# A nanobody interface with a lipocalin-like protein

The target is a lipocalin-like protein from Bacteroidota, or possibly one domain of it. Its binding site combines aromatic and aliphatic side chains on strands and helices with loops that carry several polar and acidic residues.

Target sequence: MKILPFVLVLFLFVSCHSKNDITGNWMMHQVLQSGQDVTADHNPHGDRYIIFKADSTFESGGQPFGKNTGKYSYNATEGTLFLDSDTGPEDNSHWKVTLTKDTMHWQGYGSDWADAFEIINVRE

The binder is a 114-residue nanobody that approaches mainly through its CDR2 loop. Numbering is sequential along each chain and follows no antibody scheme.

Starting sequence: DVQLQESGGGLVQAGGSLRLSCAASGSISSLSIMGWWRQAPGKEREFVARIIKMFPLELADSVKGRFTISIDSAENTLALQMNRLKPEDTAVYYCFAKSGRDYWGQGTQVTVSS

Predicted structure:
């Protein structure tokens, strides 16, 4: 007979925290180059992944790549993602991101080469 | 300082296959860009394939569907699988890597006869 209103207060504190948005494990589902599906060339083993961590670090890997790590900056309002690779600035990348619940679409930008690429990542 | 050494070149008939390997003296998986370039006699060195870890791998249009690039971290090698070779693929093939500065191998000859 003692239902306390404090249960609702506890729930509010937990549920308002940022669950954004790109954090978690993502698998490379599809790659387009100038509209052409080139996924078989870029993920031939089906195991390419990227992990975005809450501390603003990332890890990626899968064949044909070795593990890569670094820091990321994601602006959810502008839909922009910067990957700052630990291997060096030549491996850095900029993406326009459209995020749904389980799908993250990346459009490369910043050069003619980067502009050609789109990547569809799916949440694991 | 990174040293790169190619192997696997040789003479092959048109339609055949070769696998090139590039051994590195340091950890190959920590390099920013890894790739293959080639130079035919009397021509400029031209791009064949590269891996940039944060981007999809890139292949020259002339080799798409025929060549595959990969890293073997356990063997510390970069590989180029070349299938359905054509006489116009005849060239010296160079392993390339970048991490702050450029590193080139000595090259390996690939000759495709008709």
């Amino acid at each position: 007979m003692k239902i306390l209103p404090f249960v609702l207060v506890l729930f509010l504190f937990v549920s308002c925290h940022s669950k954004n948005d790109i954090t978690g494990n993502w698998m490379m589902h599809q790659v387009l180059q100038s509209g052409q599906d080139v996924t078989a060339d870029h993920n031939p083993h089906g195991d390419r992944y990227i992990i975005f961590k809450a501390d603003s670090t990332f890890e990626s890997g899968g064949q044909p790549f070795g593990k890569n790590t670094g820091k990321y900056s994601y602006n959810a309002t502008e839909g922009t993602l910067f990957l700052d690779s630990d291997t060096g600035p030549e491996d850095n990348s900029h993406w326009k991101v459209t995020l749904t619940k389980d799908t993250m679409h990346w459009q490369g930008y910043g050069s003619d080469w980067a502009d050609a690429f789109e990547i569809i990542n799916v949440r694991e | 300082d990174v040293q790169l050494q190619e192997s696997g070149g040789g003479l092959v008939q048109a339609g055949g296959s070769l696998r090139l390997s590039c051994a590195a003296s340091g950890s190959i998986s920590s390099l920013s860009i890894m790739g293959w370039w080639r130079q035919a006699p009397g021509k400029e060195r031209e791009f064949v394939a590269r891996i940039i870890k944060m981007f999809p791998l890139e292949l020259a249009d002339s080799v798409k569907g025929r060549f595959t690039i990969s890293i073997d971290s356990a063997e510390n090698t970069l590989a180029l699988q070349m299938n359905r070779l054509k006489p116009e693929d005849t060239a010296v093939y160079y392993c390339f890597a970048k991490s702050g500065r450029d590193y080139w191998g000595q090259g390996t000859q690939v000759t495709v006869s008709s």

All structures and effects described here come from a structural model and, though plausible, are unverified by experiment. Each variant carries one or more swaps in the binder and is compared with the template, the best design so far.

## The middle of CDR2

Met54Arg replaces a side chain that packs against target Phe58, Asn68, Leu83 and Asp91. Predicted affinity is lower. The model cannot place this variant reliably, so any cost of putting a charge there remains a guess, specific to this template.

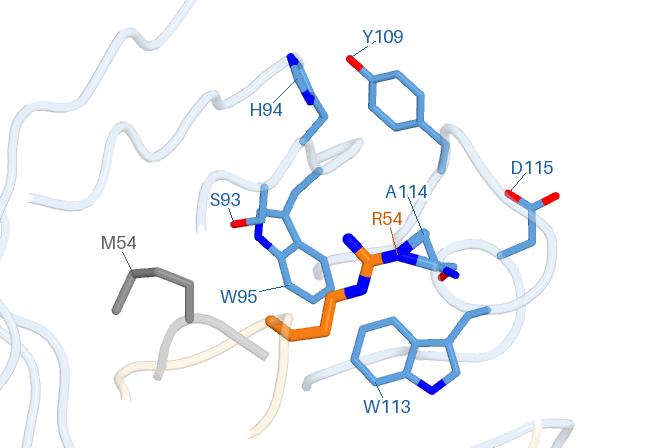
Met54Arg is shown with target Trp95, Tyr109 and Trp113, with the old side chain gray, the new one orange and target residues blue. Dashes in these pictures mark polar contacts in a single prediction; the text goes by what most predictions agree on, which may be fewer bonds.

Pro56Leu changes a residue lying against target Val31, His42, Phe117 and Ile119. The swap is expected to enhance affinity greatly, and the variant becomes the template. Leu56 packs against target His42, Trp113 and Phe117, while binder Phe55 gains target Leu83, Trp106 and Ile119. Removing proline's rigid ring probably lets the loop settle into this hydrophobic surface.

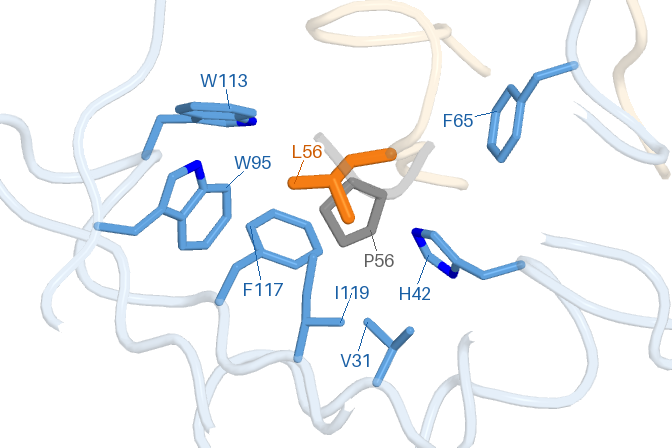
Pro56Leu is shown with target His42, Trp113 and Phe117.

## The flanks of CDR2

Ser30Asp/Ser32Tyr/Ile52Pro/Leu57Tyr alters two loops. Ser30 grazes target Thr87, Ser32 hydrogen-bonds to target Glu90, Ile52 rests on target Trp113, and Leu57 meets target Asp41, His42 and Phe65. Predicted affinity is far lower, with no dependable pose. Proline could distort CDR2 and the tyrosines could crowd the interface, but the four effects cannot be separated.

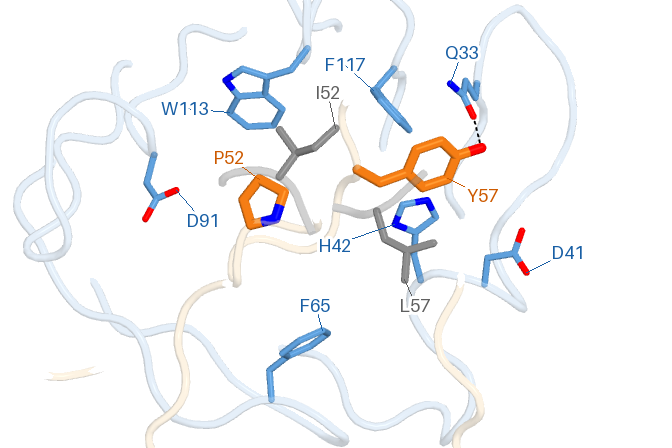
Leu57Tyr and Ile52Pro are shown with target His42, Phe65 and Trp113.

Lys53Leu replaces a lysine that hydrogen-bonds to the backbone of target Glu90 and Asn92. This is predicted to diminish binding. Leu53 keeps the packing against target Asp91 and Trp113 and bonds to target Asn68 through its backbone. In this setting, that apparently does not make up for the lysine's bonds.

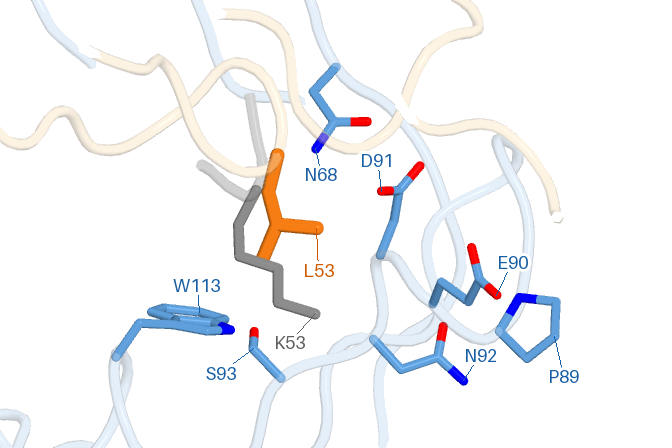
Lys53Leu is shown with target Asn68, Asp91, Asn92 and Trp113.

Glu58Ile changes a residue that hydrogen-bonds to target Gln33. The swap is expected to reduce affinity. Ile58 packs against target Trp113 and Phe117 but cannot make that bond, which suggests that this position suits a polar side chain.

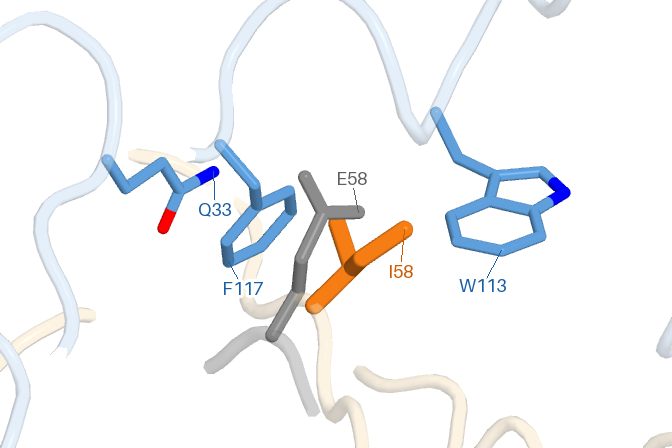
Glu58Ile is shown with target Gln33, Trp113 and Phe117.

## CDR1 and CDR2 together

In Ser32Gly/Phe55Leu, the original serine bonds to target Glu90, and the phenylalanine contacts target Leu83, Trp95, Trp106 and Ile119. Predicted affinity is much higher, making this the template. Gly32 forms a backbone-to-backbone hydrogen bond with target Thr87, Leu55 packs against target Trp95, and binder Lys53 adds bonds to target Thr87, Gly88 and Asn92. Smaller residues may let both loops seat better, although neither swap can be credited alone.

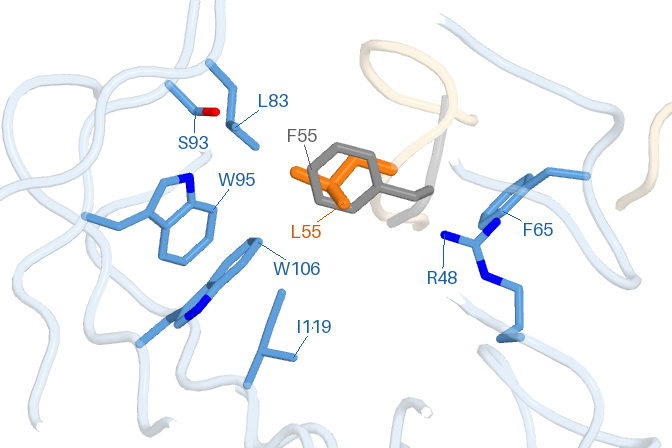
Phe55Leu is shown with target Leu83, Trp95, Trp106 and Ile119.

Ile51Asn/Leu55Pro/Leu57Glu/Gly100Arg reaches into CDR3 as well. Ile51 and Leu57 both touch target Phe65, Leu55 touches target Trp95, and the Gly100 backbone bonds to target Glu90. The combination is predicted to diminish binding sharply, and no trustworthy pose emerges. Replacing three aliphatic contacts at once is a plausible cause.

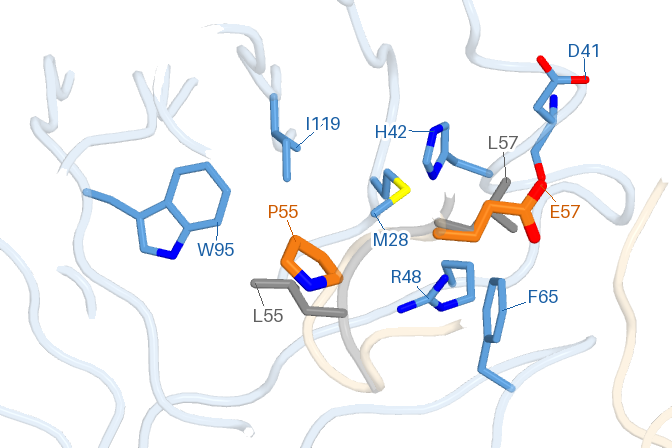
Leu55Pro and Leu57Glu are shown with target Asp41, His42, Phe65 and Trp95.

Leu31His/Lys53Leu/Met54Arg/Leu56Val includes two swaps already tried singly. In the template, Leu31 brushes target Thr87 and Lys53 bonds to target Thr87, Gly88, Glu90 and Asn92. Met54 lies against target Phe65, Gly66, Asn68 and Thr87, and Leu56 against target His42, Trp95, Trp113 and Phe117. Predicted affinity is higher, and all four swaps enter the template.

Arg54 now hydrogen-bonds to the backbone of target Phe65 and Lys67, and through its own backbone to target Arg48. Leu53 bonds through its backbone to target Asn68, Val56 keeps three of leucine's four partners, and His31 stays peripheral. Met54Arg and Lys53Leu each lowered predicted affinity on earlier templates, so their effects seem to depend on their neighbours.

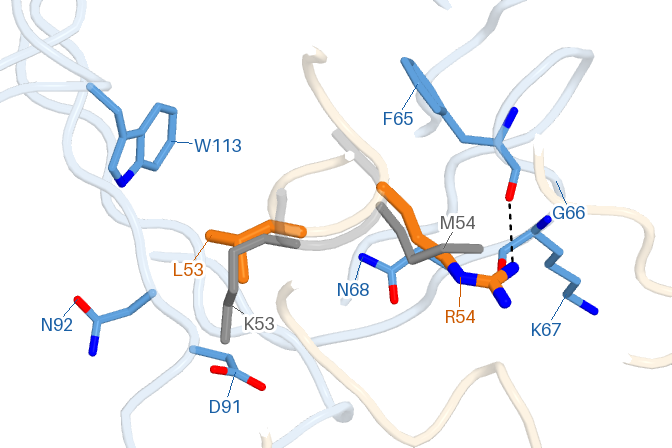
Lys53Leu and Met54Arg are shown with target Phe65, Lys67, Asn68 and Trp113.

His31Ser changes a residue in only marginal contact with target Thr87. Predicted affinity is essentially unchanged, and the template keeps histidine. Ser31 merely skims target Thr87 and Asp91, so this position probably contributes little.

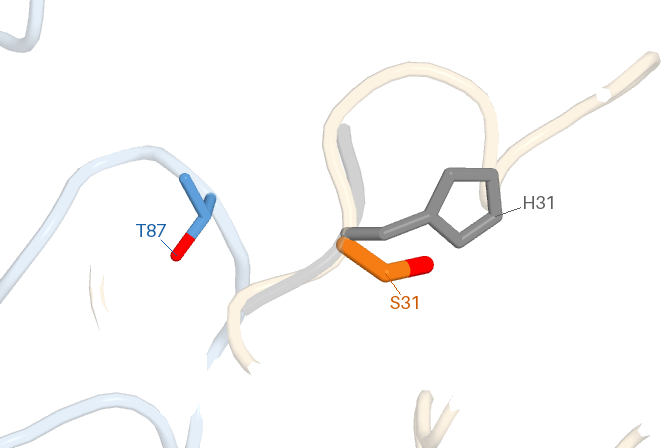
His31Ser is shown with target Thr87.

Next comes Gly32Gln/Leu53Ile/Leu55Phe/Leu57Ser. The Gly32 backbone bonds to target Asp91, and Leu53 packs against target Asp91, Asn92 and Trp113. Leu55 meets target Trp95, Trp106 and Ile119, and Leu57 meets target Asp41, His42 and Phe65. These swaps are expected to reduce affinity greatly. Without a reliable pose, added bulk at 32 and 55 and lost packing at 57 are only candidate explanations.

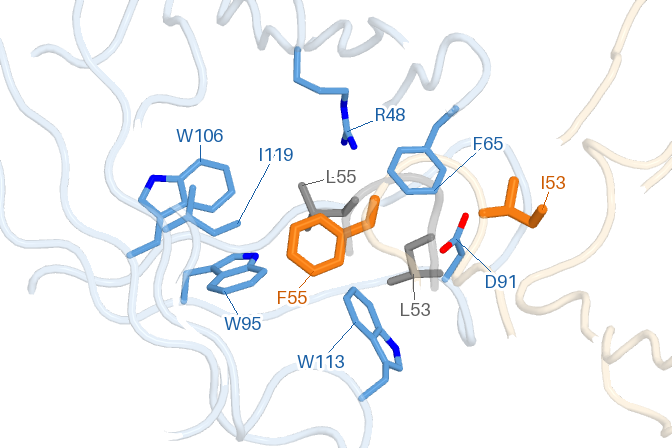
Leu55Phe and Leu53Ile are shown with target Asp91, Trp95, Trp106 and Trp113.

## The loop around target Asp91

Gly32His adds a side chain where only the backbone bonds to target Asp91. Predicted affinity is lower. His32 both bonds to and packs against that aspartate, so its contacts do not explain the loss. Glycine's small size or flexibility may matter more.

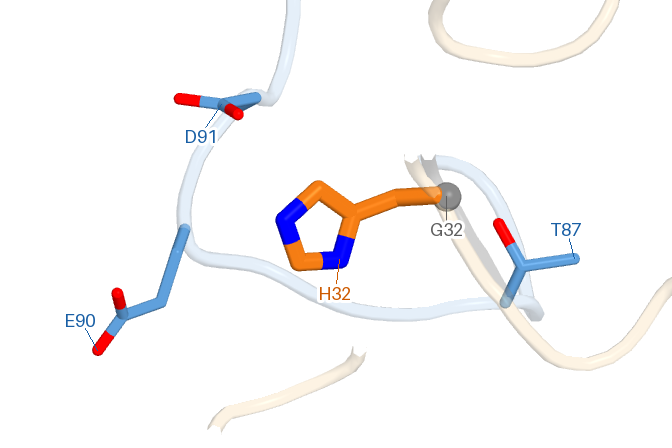
Gly32His is shown with target Thr87, Glu90 and Asp91.

Leu53Arg places a positive charge where leucine packs against target Asp91, Asn92 and Trp113. It is predicted to diminish binding severely. Arg53 bonds to target Asn92 and the backbone of target Gly88 and Asp91, but the Trp113 contact and the bond from binder Gly32 disappear. The new hydrogen bonds seemingly cost a better overall fit.

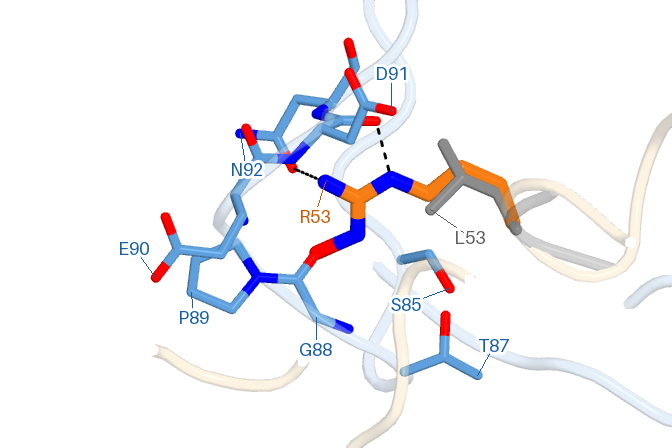
Leu53Arg is shown with target Gly88, Asp91 and Asn92.

## The surface around target Trp95 and nearby loops

Ser29Thr/Leu55Glu changes a serine at the fringe of target Thr87 and the leucine against target Trp95, Trp106 and Ile119. Predicted affinity is far lower, and the pose is uncertain. A carboxylate among nonpolar groups is the likelier culprit, though it is not tested alone.

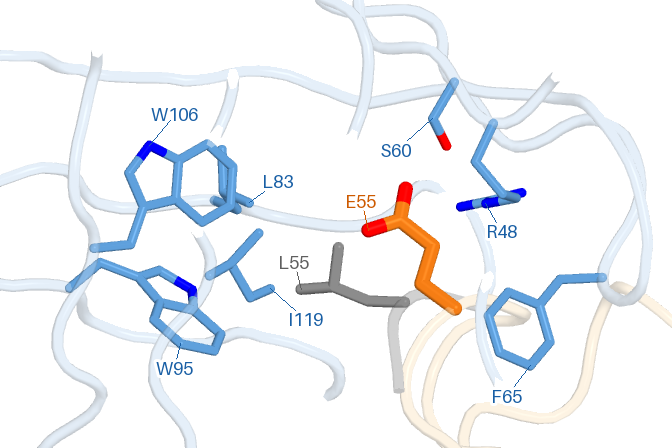
Leu55Glu, laid onto the template's pose, is shown with target Trp95, Trp106 and Ile119.

Ile51Val/Leu55Phe shortens a residue touching target Phe65 and enlarges the one touching target Trp95, Trp106 and Ile119. The pair is expected to reduce affinity greatly. Both positions keep their partners, Phe55 adds target Ile50, and binder Lys98 gains a salt bridge to target Glu90. However, binder Gly32 and Arg54 lose their bonds to target Asp91 and Phe65, respectively. The larger ring may displace the loop, although the valine could share responsibility.

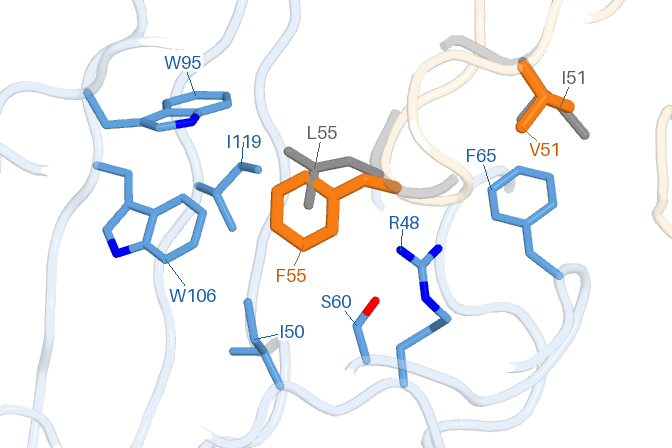
Leu55Phe and Ile51Val are shown with target Ile50, Phe65, Trp95 and Trp106.

Ser30Asp/Gly32Lys/Leu53Asp/Leu57Ser alters residues near target Thr87, Asp91, Trp113 and His42, respectively. Predicted affinity is much lower, and the model finds no convincing placement. Two new aspartates facing an acidic loop, a bulky residue at 32 and lost leucine packing could all contribute.

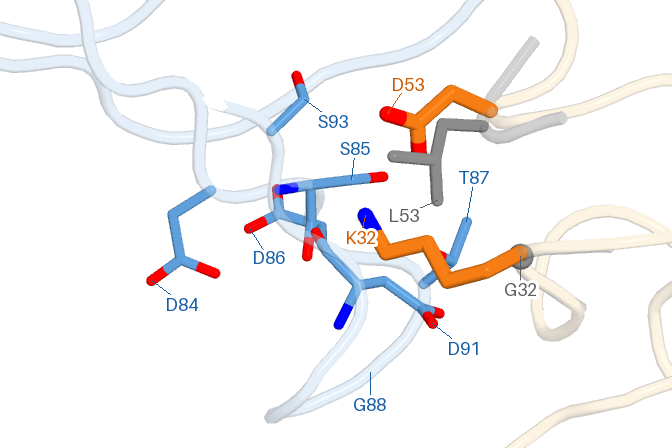
Leu53Asp and Gly32Lys, laid onto the template's pose, are shown with target Asp86, Thr87 and Asp91.

## Beside target Trp113

Ile52Gln replaces a branched hydrophobic side chain resting on target Trp113. The swap is predicted to diminish binding strongly. Gln52 still touches the ring, but binder Arg54 loses its bonds to the backbone of target Phe65 and Lys67. Isoleucine may help hold CDR2 in shape.

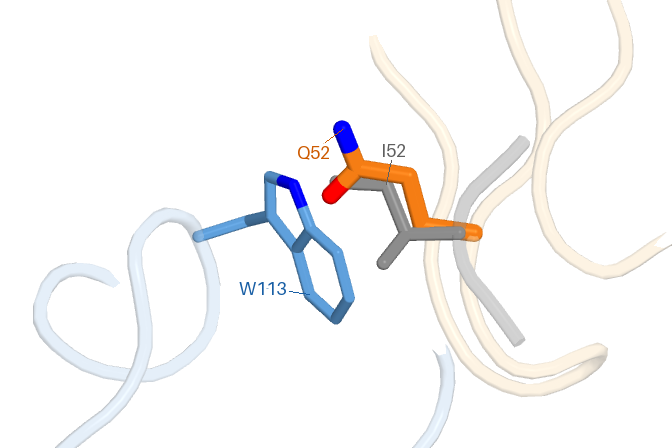
Ile52Gln is shown with target Trp113.

Ile52Lys puts a flexible, charged residue at that same contact with target Trp113. Predicted affinity is far lower here too. The ring contact persists, but binder Gly32 loses target Asp91 and binder Leu53 loses target Asn92, again suggesting a structural role for isoleucine.

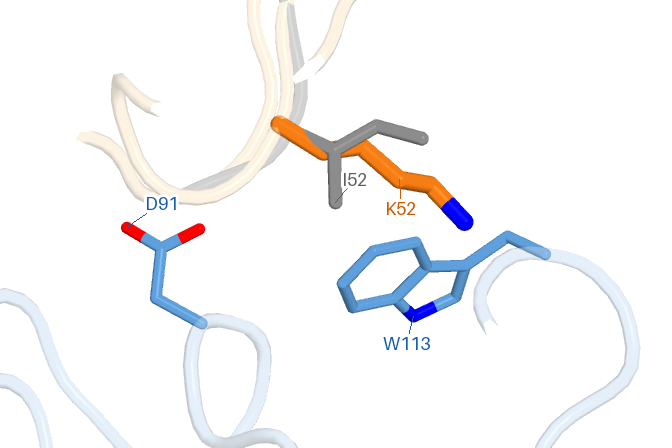
Ile52Lys is shown with target Asp91 and Trp113.

## The whole complex

The best design overall is the Leu31His/Lys53Leu/Met54Arg/Leu56Val variant. Relative to the start it carries Leu31His/Ser32Gly/Lys53Leu/Met54Arg/Phe55Leu/Pro56Val. Its predicted affinity is far higher, and its interface is modelled with confidence.

Final sequence: DVQLQESGGGLVQAGGSLRLSCAASGSISSHGIMGWWRQAPGKEREFVARIILRLVLELADSVKGRFTISIDSAENTLALQMNRLKPEDTAVYYCFAKSGRDYWGQGTQVTVSS

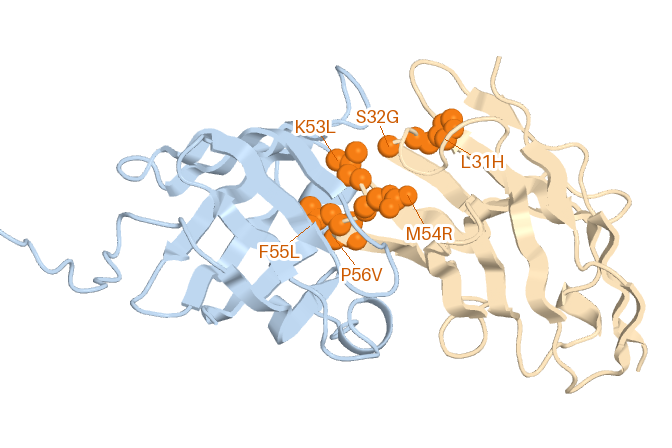
The final complex shows the target in pale blue, the binder in pale orange and the side chains that differ from the start as orange spheres.

## What the target wants

The predictions favor an interface carried by binder positions 51 to 58, with mostly medium-sized aliphatic side chains. Ile52 and Leu53 meet target Trp113, Leu55 lies against target Trp95, Trp106 and Ile119, and valine or leucine at 56 contacts target His42 and Phe117. Ile51 and Leu57 cover target Phe65, though neither is tested singly.

With these neighbours, the model favors Arg54 reaching the backbone of target Phe65 and Lys67. It also prefers glutamate to isoleucine at 58 and glycine at 32, beside target Asp91. Binder Ile71 supplies a backbone bond to target Pro64, while position 31 appears tolerant.

The predictions argue against polar residues at 52, arginine at 53, proline at 56 and bulk at 32. Less directly, they disfavor an aromatic ring or a charge at 55. Extra contacts do not guarantee higher predicted affinity, and each swap must be judged alongside its neighbours.